Reading a nanobody interface, substitution by substitution

The nanobody covers a patch of loops and adjoining helices, mixing charged and hydrophobic side chains, on a polymerase beta nucleotidyltransferase domain-containing protein from Pseudomonadota. All structures and binding effects here are computed predictions, not experimental findings.

Target sequence: MQRIDPRDREEIVRILAPLAQRHQAIVYLFGSRARGDARRTSDIDLAVRAAMPIPADTLAEAKQALEDSRVPFRVDLVDYETAASELRQAIDAEGVAWIG

Starting nanobody: QLQLVETGGGLVKPGGSLRLSCVVSGFTISRLAMAWVRQAPGKELEWVSSISVEIGSTYYEDSVKGRFTISTDNAKNTLYLQMSSLKPEDTAVYYCARAFRSSYDDISSMSHWGQGTQVTVSS

Computed backbone of the complex, before any changes:
Amino acid sequence: MQRIDPRDREEIVRILAPLAQRHQAIVYLFGSRARGDARRTSDIDLAVRAAMPIPADTLAEAKQALEDSRVPFRVDLVDYETAASELRQAIDAEGVAWIG
Amino acid sequence: QLQLVETGGGLVKPGGSLRLSCVVSGFTISRLAMAWVRQAPGKELEWVSSISVEIGSTYYEDSVKGRFTISTDNAKNTLYLQMSSLKPEDTAVYYCARAFRSSYDDISSMSHWGQGTQVTVSS
């Protein structure tokens, strides 16, 4: 069971869906909210995974759109393909697909 | 398009009171965390107070606890800071800022800022 308000998930999906479609990417929720042990104030951890890393400018625009959104929690968006091995292992173990 | 406009600053004697207002447009503040941050002359930004509006939690920097009260009027989409027992050390430009509920006191994470309003506490 994910600890995410449906209004927040809906807004995040709306913002990220164009990126996911253009790059044929999967977007995962991971971290404490995916595990179900999040605090009320935990960040929302997302990973994007495509065949190739997302262009840096595209990823930065997505991060800015999330920051400018009405989502009340900070959203941490990482690229799976450029992430450190420990982070990829966490996403592999606990990631829940939200898009793709 | 999130905009924040502070008002209510001014000159006041020590021991006096002021109420700052921050009118917010573009977003409703009801689910946000909102903060007051101040900058005294020649000093760095200092977090003062935050409110997590939906859950009603309030937070204060130690030096203002018991003297300042943060609040909102959700119908007017407005954030307030009621300041009492003012001291010369409270002299600063006061900013309101949109914060995140996960990092309500982290100045570096605050995404949107007002222009500030000057508070001067002088005998």

Numbering runs sequentially along each chain, without an antibody scheme. Target residues are marked as such; all others are the binder's. Each candidate is compared with the template, the best design so far.

1. Does p.Ile55Asp + p.Ser102Lys + p.His112Tyr tend to improve or spoil binding? Prediction: it spoils it badly. In the template, Ile55 rests on target Arg40, His112 rests on target Asp68, and Ser102 hydrogen-bonds to target Asp43 and the backbone of target Arg74. The candidate has no reliable pose, so contacts cannot single out a cause.

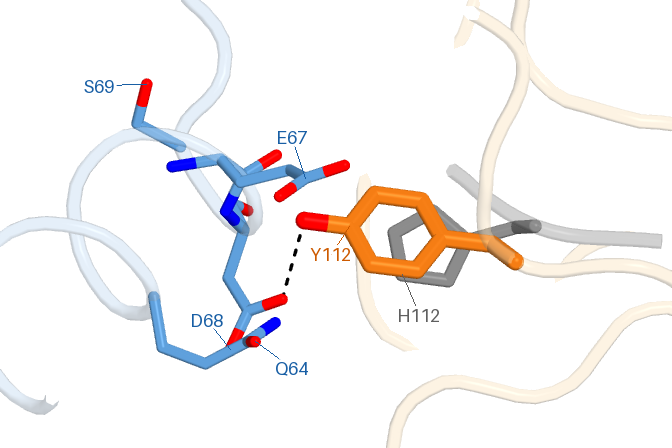
The p.His112Tyr site, with the old side chain gray, the new one orange, and target residues including Glu67 and Asp68 blue. Each close-up shows one of several predicted models, with close polar atoms joined by dashes; the text goes by what most predictions agree on, which may be fewer bonds.

2. Would p.Ser52Asp be preferred over the template for engaging the target? Prediction: yes, it binds far better. Ser52, in the CDR2 loop, has no steady contact, and Asp52 only grazes target Thr41, while Leu32 gains packing against target Pro72. An acid may suit the neighborhood of target Arg40, but the contacts hardly explain so large a gain. This candidate becomes the template.

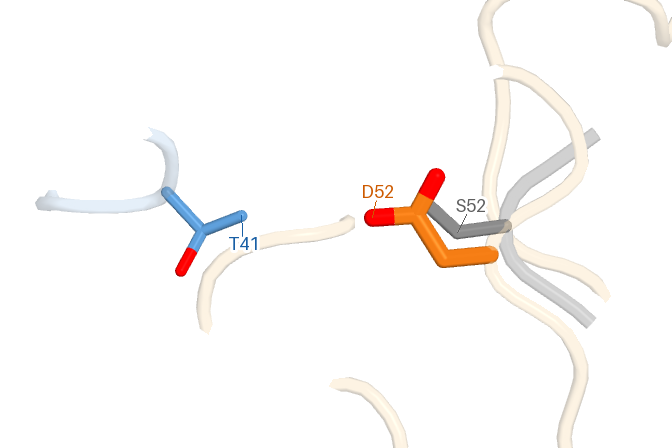
The p.Ser52Asp site with target Thr41.

3. Does p.Arg101Tyr gain or lose affinity compared with the template? Prediction: it loses a great deal. Arg101, in CDR3, lies against target Pro72 and Phe73 and shares a backbone-to-backbone hydrogen bond with that proline. With tyrosine, the binder cannot be placed confidently, which leaves the reason open.

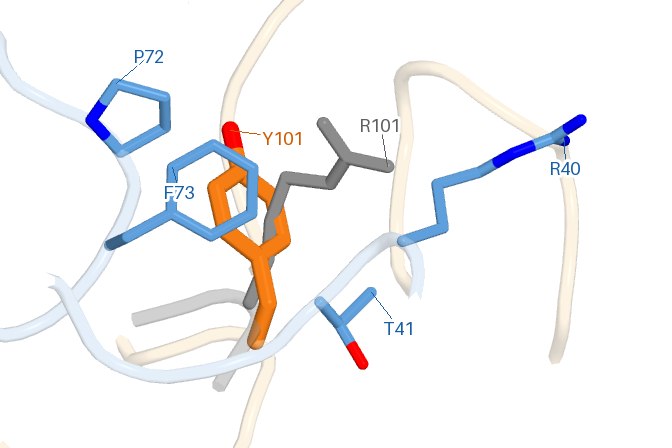
The p.Arg101Tyr variant laid onto the template's pose, with target Thr41, Pro72 and Phe73.

4. Is p.Arg101Tyr + p.Ser102Asn + p.His112Lys likely to improve or spoil binding? Prediction: it improves it. Tyr101 gives up the backbone hydrogen bond but covers target Thr41 as well as target Pro72 and Phe73. Asn102 keeps the hydrogen bond to target Asp43 and switches backbone partners from target Arg74 to target Thr41. Lys112 packs against target Asp68 as histidine does, now with a full complementary charge. Elsewhere, Asp52 and Glu54 gain salt bridges to target Arg40. Since tyrosine alone fares poorly, its value seems to depend on its companions. All three substitutions enter the template.

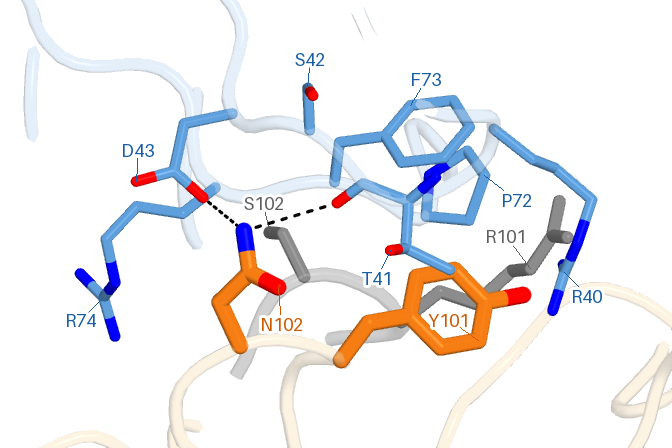
The p.Arg101Tyr + p.Ser102Asn sites with target Thr41, Asp43, Pro72 and Phe73.

5. Would p.Arg31Leu + p.Leu32Ile be preferred over the template? Prediction: no, the template binds far better. Both original CDR1 residues touch target Pro72, and Arg31 forms a salt bridge with target Asp8 despite the like charge of nearby target Arg7. No dependable pose emerges for the candidate. Leucine cannot form that bridge, a plausible cost, although Ile32 may contribute.

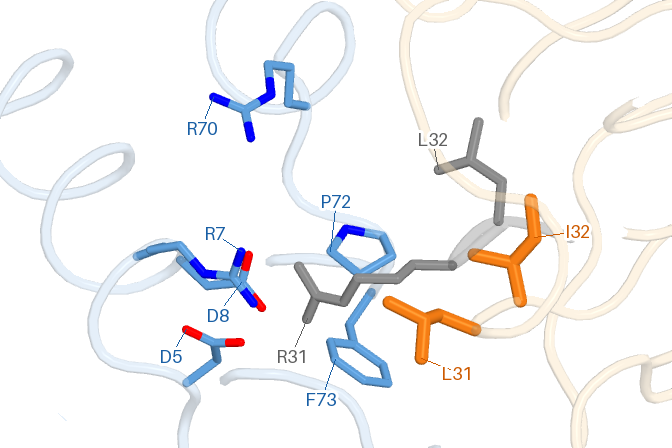
The p.Arg31Leu + p.Leu32Ile sites with target Arg7, Asp8 and Pro72.

6. Does p.Tyr101Ser + p.Ser103Trp gain or lose affinity? Prediction: it loses heavily. Ser101 restores the backbone hydrogen bond with target Pro72 but packs only against target Phe73. Where Ser103 just brushes target Arg74, Trp103 lies against it and hydrogen-bonds to target Asp43. Meanwhile, Phe27 loses its packing on target Asp68, Ser69 and Arg70. The new bonds apparently cannot repay the lost aromatic packing.

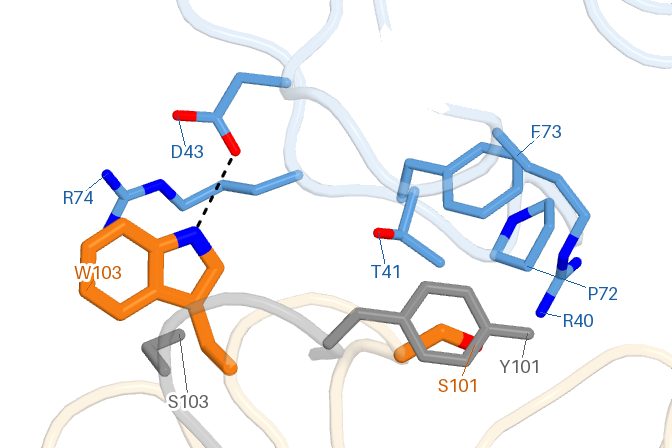
The p.Tyr101Ser + p.Ser103Trp sites with target Asp43, Pro72, Phe73 and Arg74.

7. Does p.Arg31Phe + p.Glu54Gln tend to improve or spoil binding? Prediction: it spoils it severely. Arg31 pairs with target Asp8 and Glu54 with target Arg40, and both replacements are neutral. Losing these salt bridges is a likely cause, though there is no trustworthy pose to inspect.

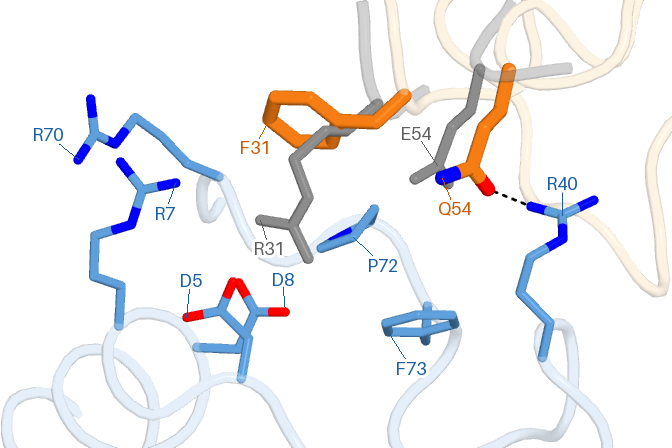
The p.Arg31Phe + p.Glu54Gln sites with target Asp8, Arg40 and Pro72.

8. Would p.Ser111Tyr be preferred for engaging the target? Prediction: no, the template binds much better. The small Ser111 sits against target Glu67. A bulky ring may not fit there, but the candidate's placement is too uncertain to confirm crowding.

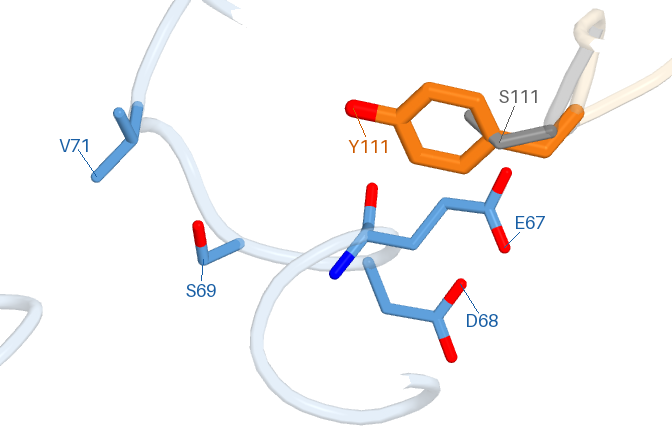
The p.Ser111Tyr variant laid onto the template's pose, with target Glu67 and Asp68.

9. Does p.Glu54Gln + p.Ile55Trp gain or lose affinity? Prediction: it loses a great deal. Glu54 and Ile55 both lean on target Arg40, with Glu54 supplying a salt bridge. The candidate finds no convincing pose. Removing charge, adding bulk, or both may disturb the fit around that arginine.

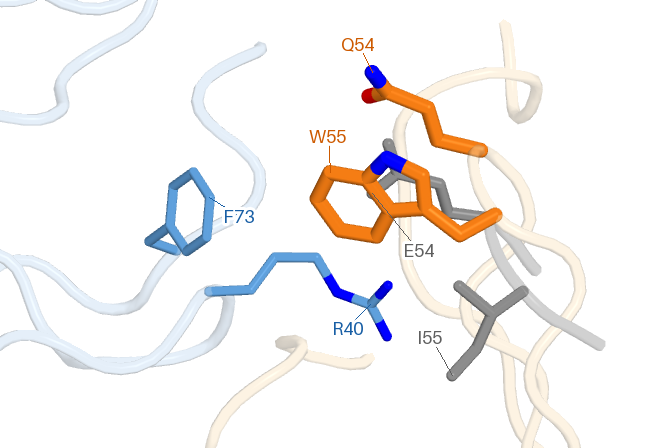
The p.Glu54Gln + p.Ile55Trp sites with target Arg40 and Phe73.

10. Is p.Arg31Met + p.Tyr101Trp likely to improve or spoil binding? Prediction: it spoils it badly. Methionine is long and flexible but lacks the charge that pairs Arg31 with target Asp8. Tryptophan may also be too large for tyrosine's place against target Thr41, Pro72 and Phe73. The pose is uncertain, and the two effects cannot be separated.

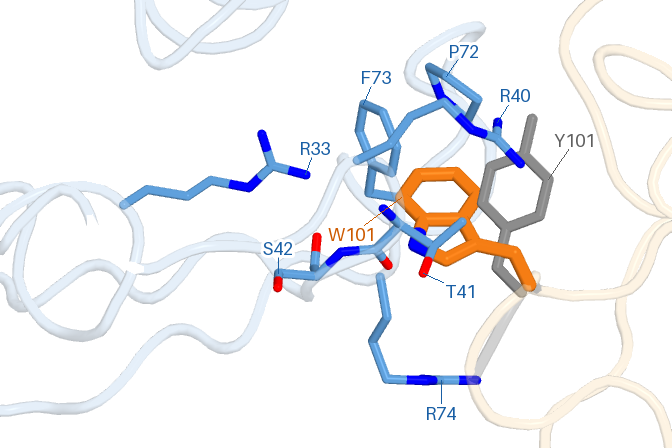
The p.Tyr101Trp site, with the variant laid onto the template's pose, beside target Thr41, Pro72 and Phe73.

11. Would p.Arg31Leu + p.Ile55Asp + p.Phe100Met be preferred over the template? Prediction: no, the template binds far better. Besides removing the charge facing target Asp8 and changing a neighbor of target Arg40, the candidate gives up the Phe100 ring, which nestles among target Glu67, Pro72, Phe73 and Arg74. Methionine may fill that space less well, but with three changes and no reliable pose, none can take the blame alone.

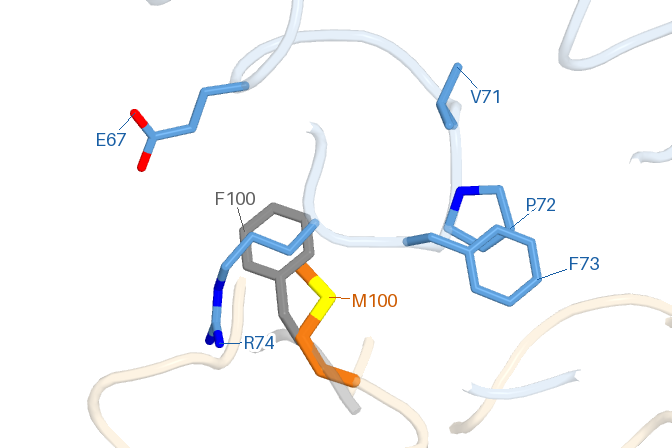
The p.Phe100Met site with target Glu67, Pro72, Phe73 and Arg74.

12. Does p.Arg31Trp gain or lose affinity? Prediction: it loses heavily. The arginine that bridges to target Asp8 and touches target Pro72 gives way to a broad neutral ring, and the binder no longer docks convincingly. This substitution isolates position 31. Together with the leucine, phenylalanine and methionine candidates, it suggests that hydrophobic bulk cannot replace a long, positive side chain here.

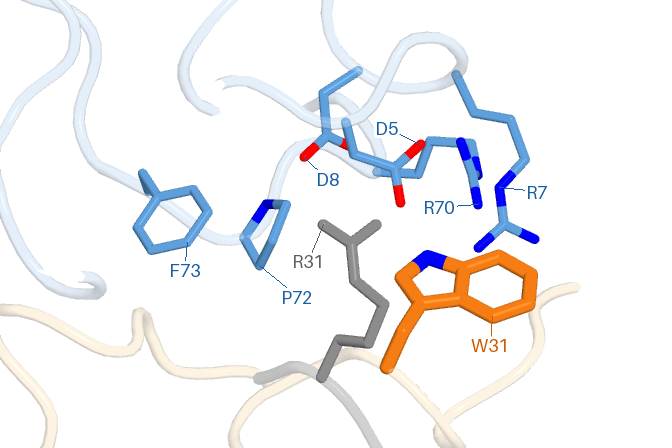
The p.Arg31Trp site with target Asp5, Arg7, Asp8 and Pro72.

13. Does p.Ile55Asp + p.Asn102Ser tend to improve or spoil binding? Prediction: it improves it. Asp55 replaces simple packing against target Arg40 with a salt bridge, joining Asp52 and Glu54. Ser102 keeps the hydrogen bond to target Asp43 and drops the one to the backbone of target Thr41. The added charge pairing is a plausible source of the gain, though it is not isolated, and the earlier Asp55 candidates may suffer from their other changes. Both substitutions enter the template.

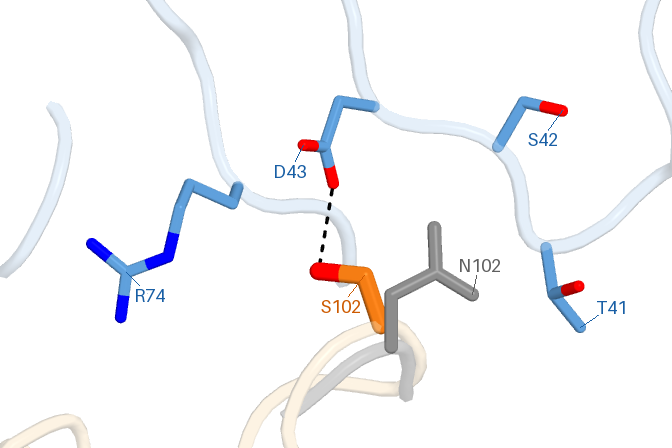
The p.Asn102Ser site with target Thr41, Asp43 and Arg74.

14. Would p.Glu54Gly + p.Lys112His be preferred over the template? Prediction: no, the template binds much better. Gly54 scarcely reaches target Arg40, forfeiting glutamate's packing and salt bridge, and may loosen the loop. His112 still rests on target Asp68. The visible loss is at position 54, but the reduced positive charge at 112 could matter too.

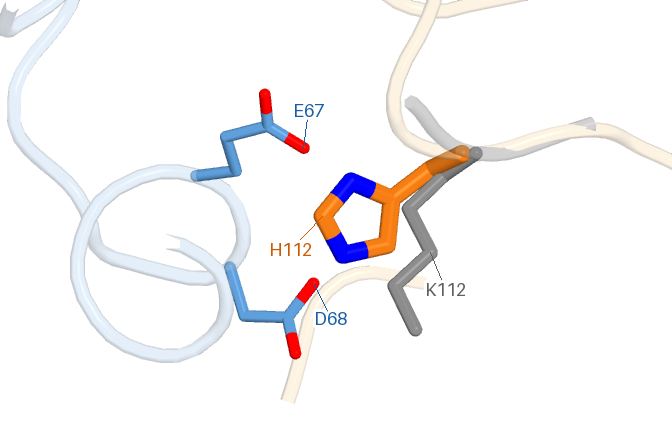
The p.Lys112His site with target Glu67 and Asp68.

15. Does p.Phe27Tyr + p.Tyr101Leu gain or lose affinity? Prediction: it loses a great deal. Tyr27 keeps the packing against target Ser69 and Arg70 and adds a hydrogen bond to the backbone of target Asp68. Salt bridges also appear from Arg31 to target Asp5 and from Lys112 to target Asp68. Leu101 still touches target Thr41 and Phe73 but loses target Pro72. That loss may matter, though the contacts explain the result poorly.

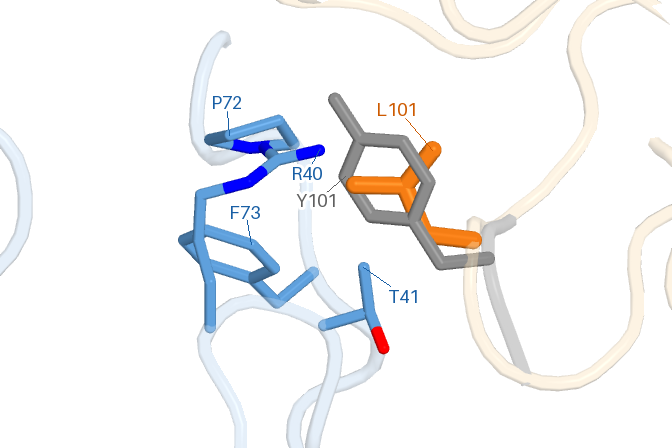
The p.Tyr101Leu site with target Thr41, Pro72 and Phe73.

16. Is p.Glu54Trp likely to improve or spoil binding? Prediction: it spoils it. Trp54 preserves the packing against target Arg40 but cannot form the salt bridge. As with the glutamine and glycine candidates, the result suggests that negative charge matters at this position.

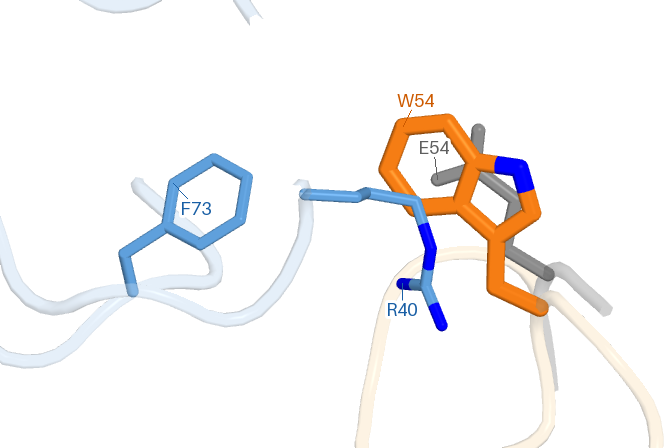
The p.Glu54Trp site with target Arg40 and Phe73.

The best design overall is candidate 13, which differs from the start by p.Ser52Asp + p.Ile55Asp + p.Arg101Tyr + p.His112Lys. Its interface is modelled with confidence, and it is predicted to bind far better than the starting nanobody.

Final sequence: QLQLVETGGGLVKPGGSLRLSCVVSGFTISRLAMAWVRQAPGKELEWVSSIDVEDGSTYYEDSVKGRFTISTDNAKNTLYLQMSSLKPEDTAVYYCARAFYSSYDDISSMSKWGQGTQVTVSS

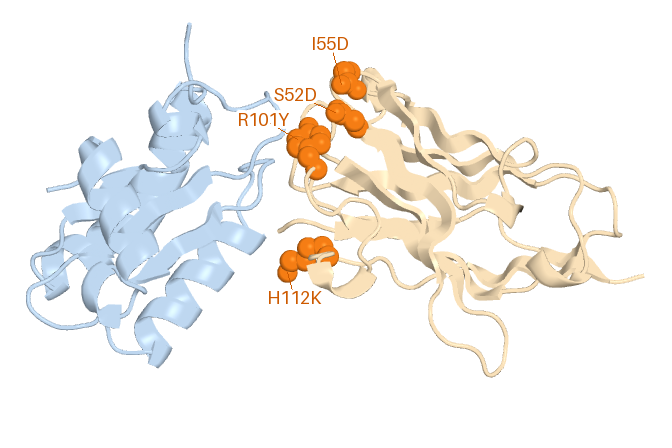
The whole final complex, with the target pale blue, the binder pale orange, and side chains that differ from the start as orange spheres.

Against this target, the predictions favor acids at binder positions 52, 54 and 55 around target Arg40, and an arginine at 31 reaching target Asp8. They favor aromatic rings at 100 and 101 over target Pro72 and Phe73, although Tyr101 succeeds only alongside other changes and Phe100 is never varied alone. A small hydrogen-bonding residue at 102 suits target Asp43, as do serine at 111 and lysine at 112 beside target Glu67 and Asp68. Phe27 and Leu32 supply further packing, and Arg98, never varied, hydrogen-bonds to the backbone of target Glu67, Ser69 and Val71. The predictions disfavor hydrophobic replacements at 31, neutral ones at 54 and a bulky ring at 111, and they caution against trading established packing for extra hydrogen bonds.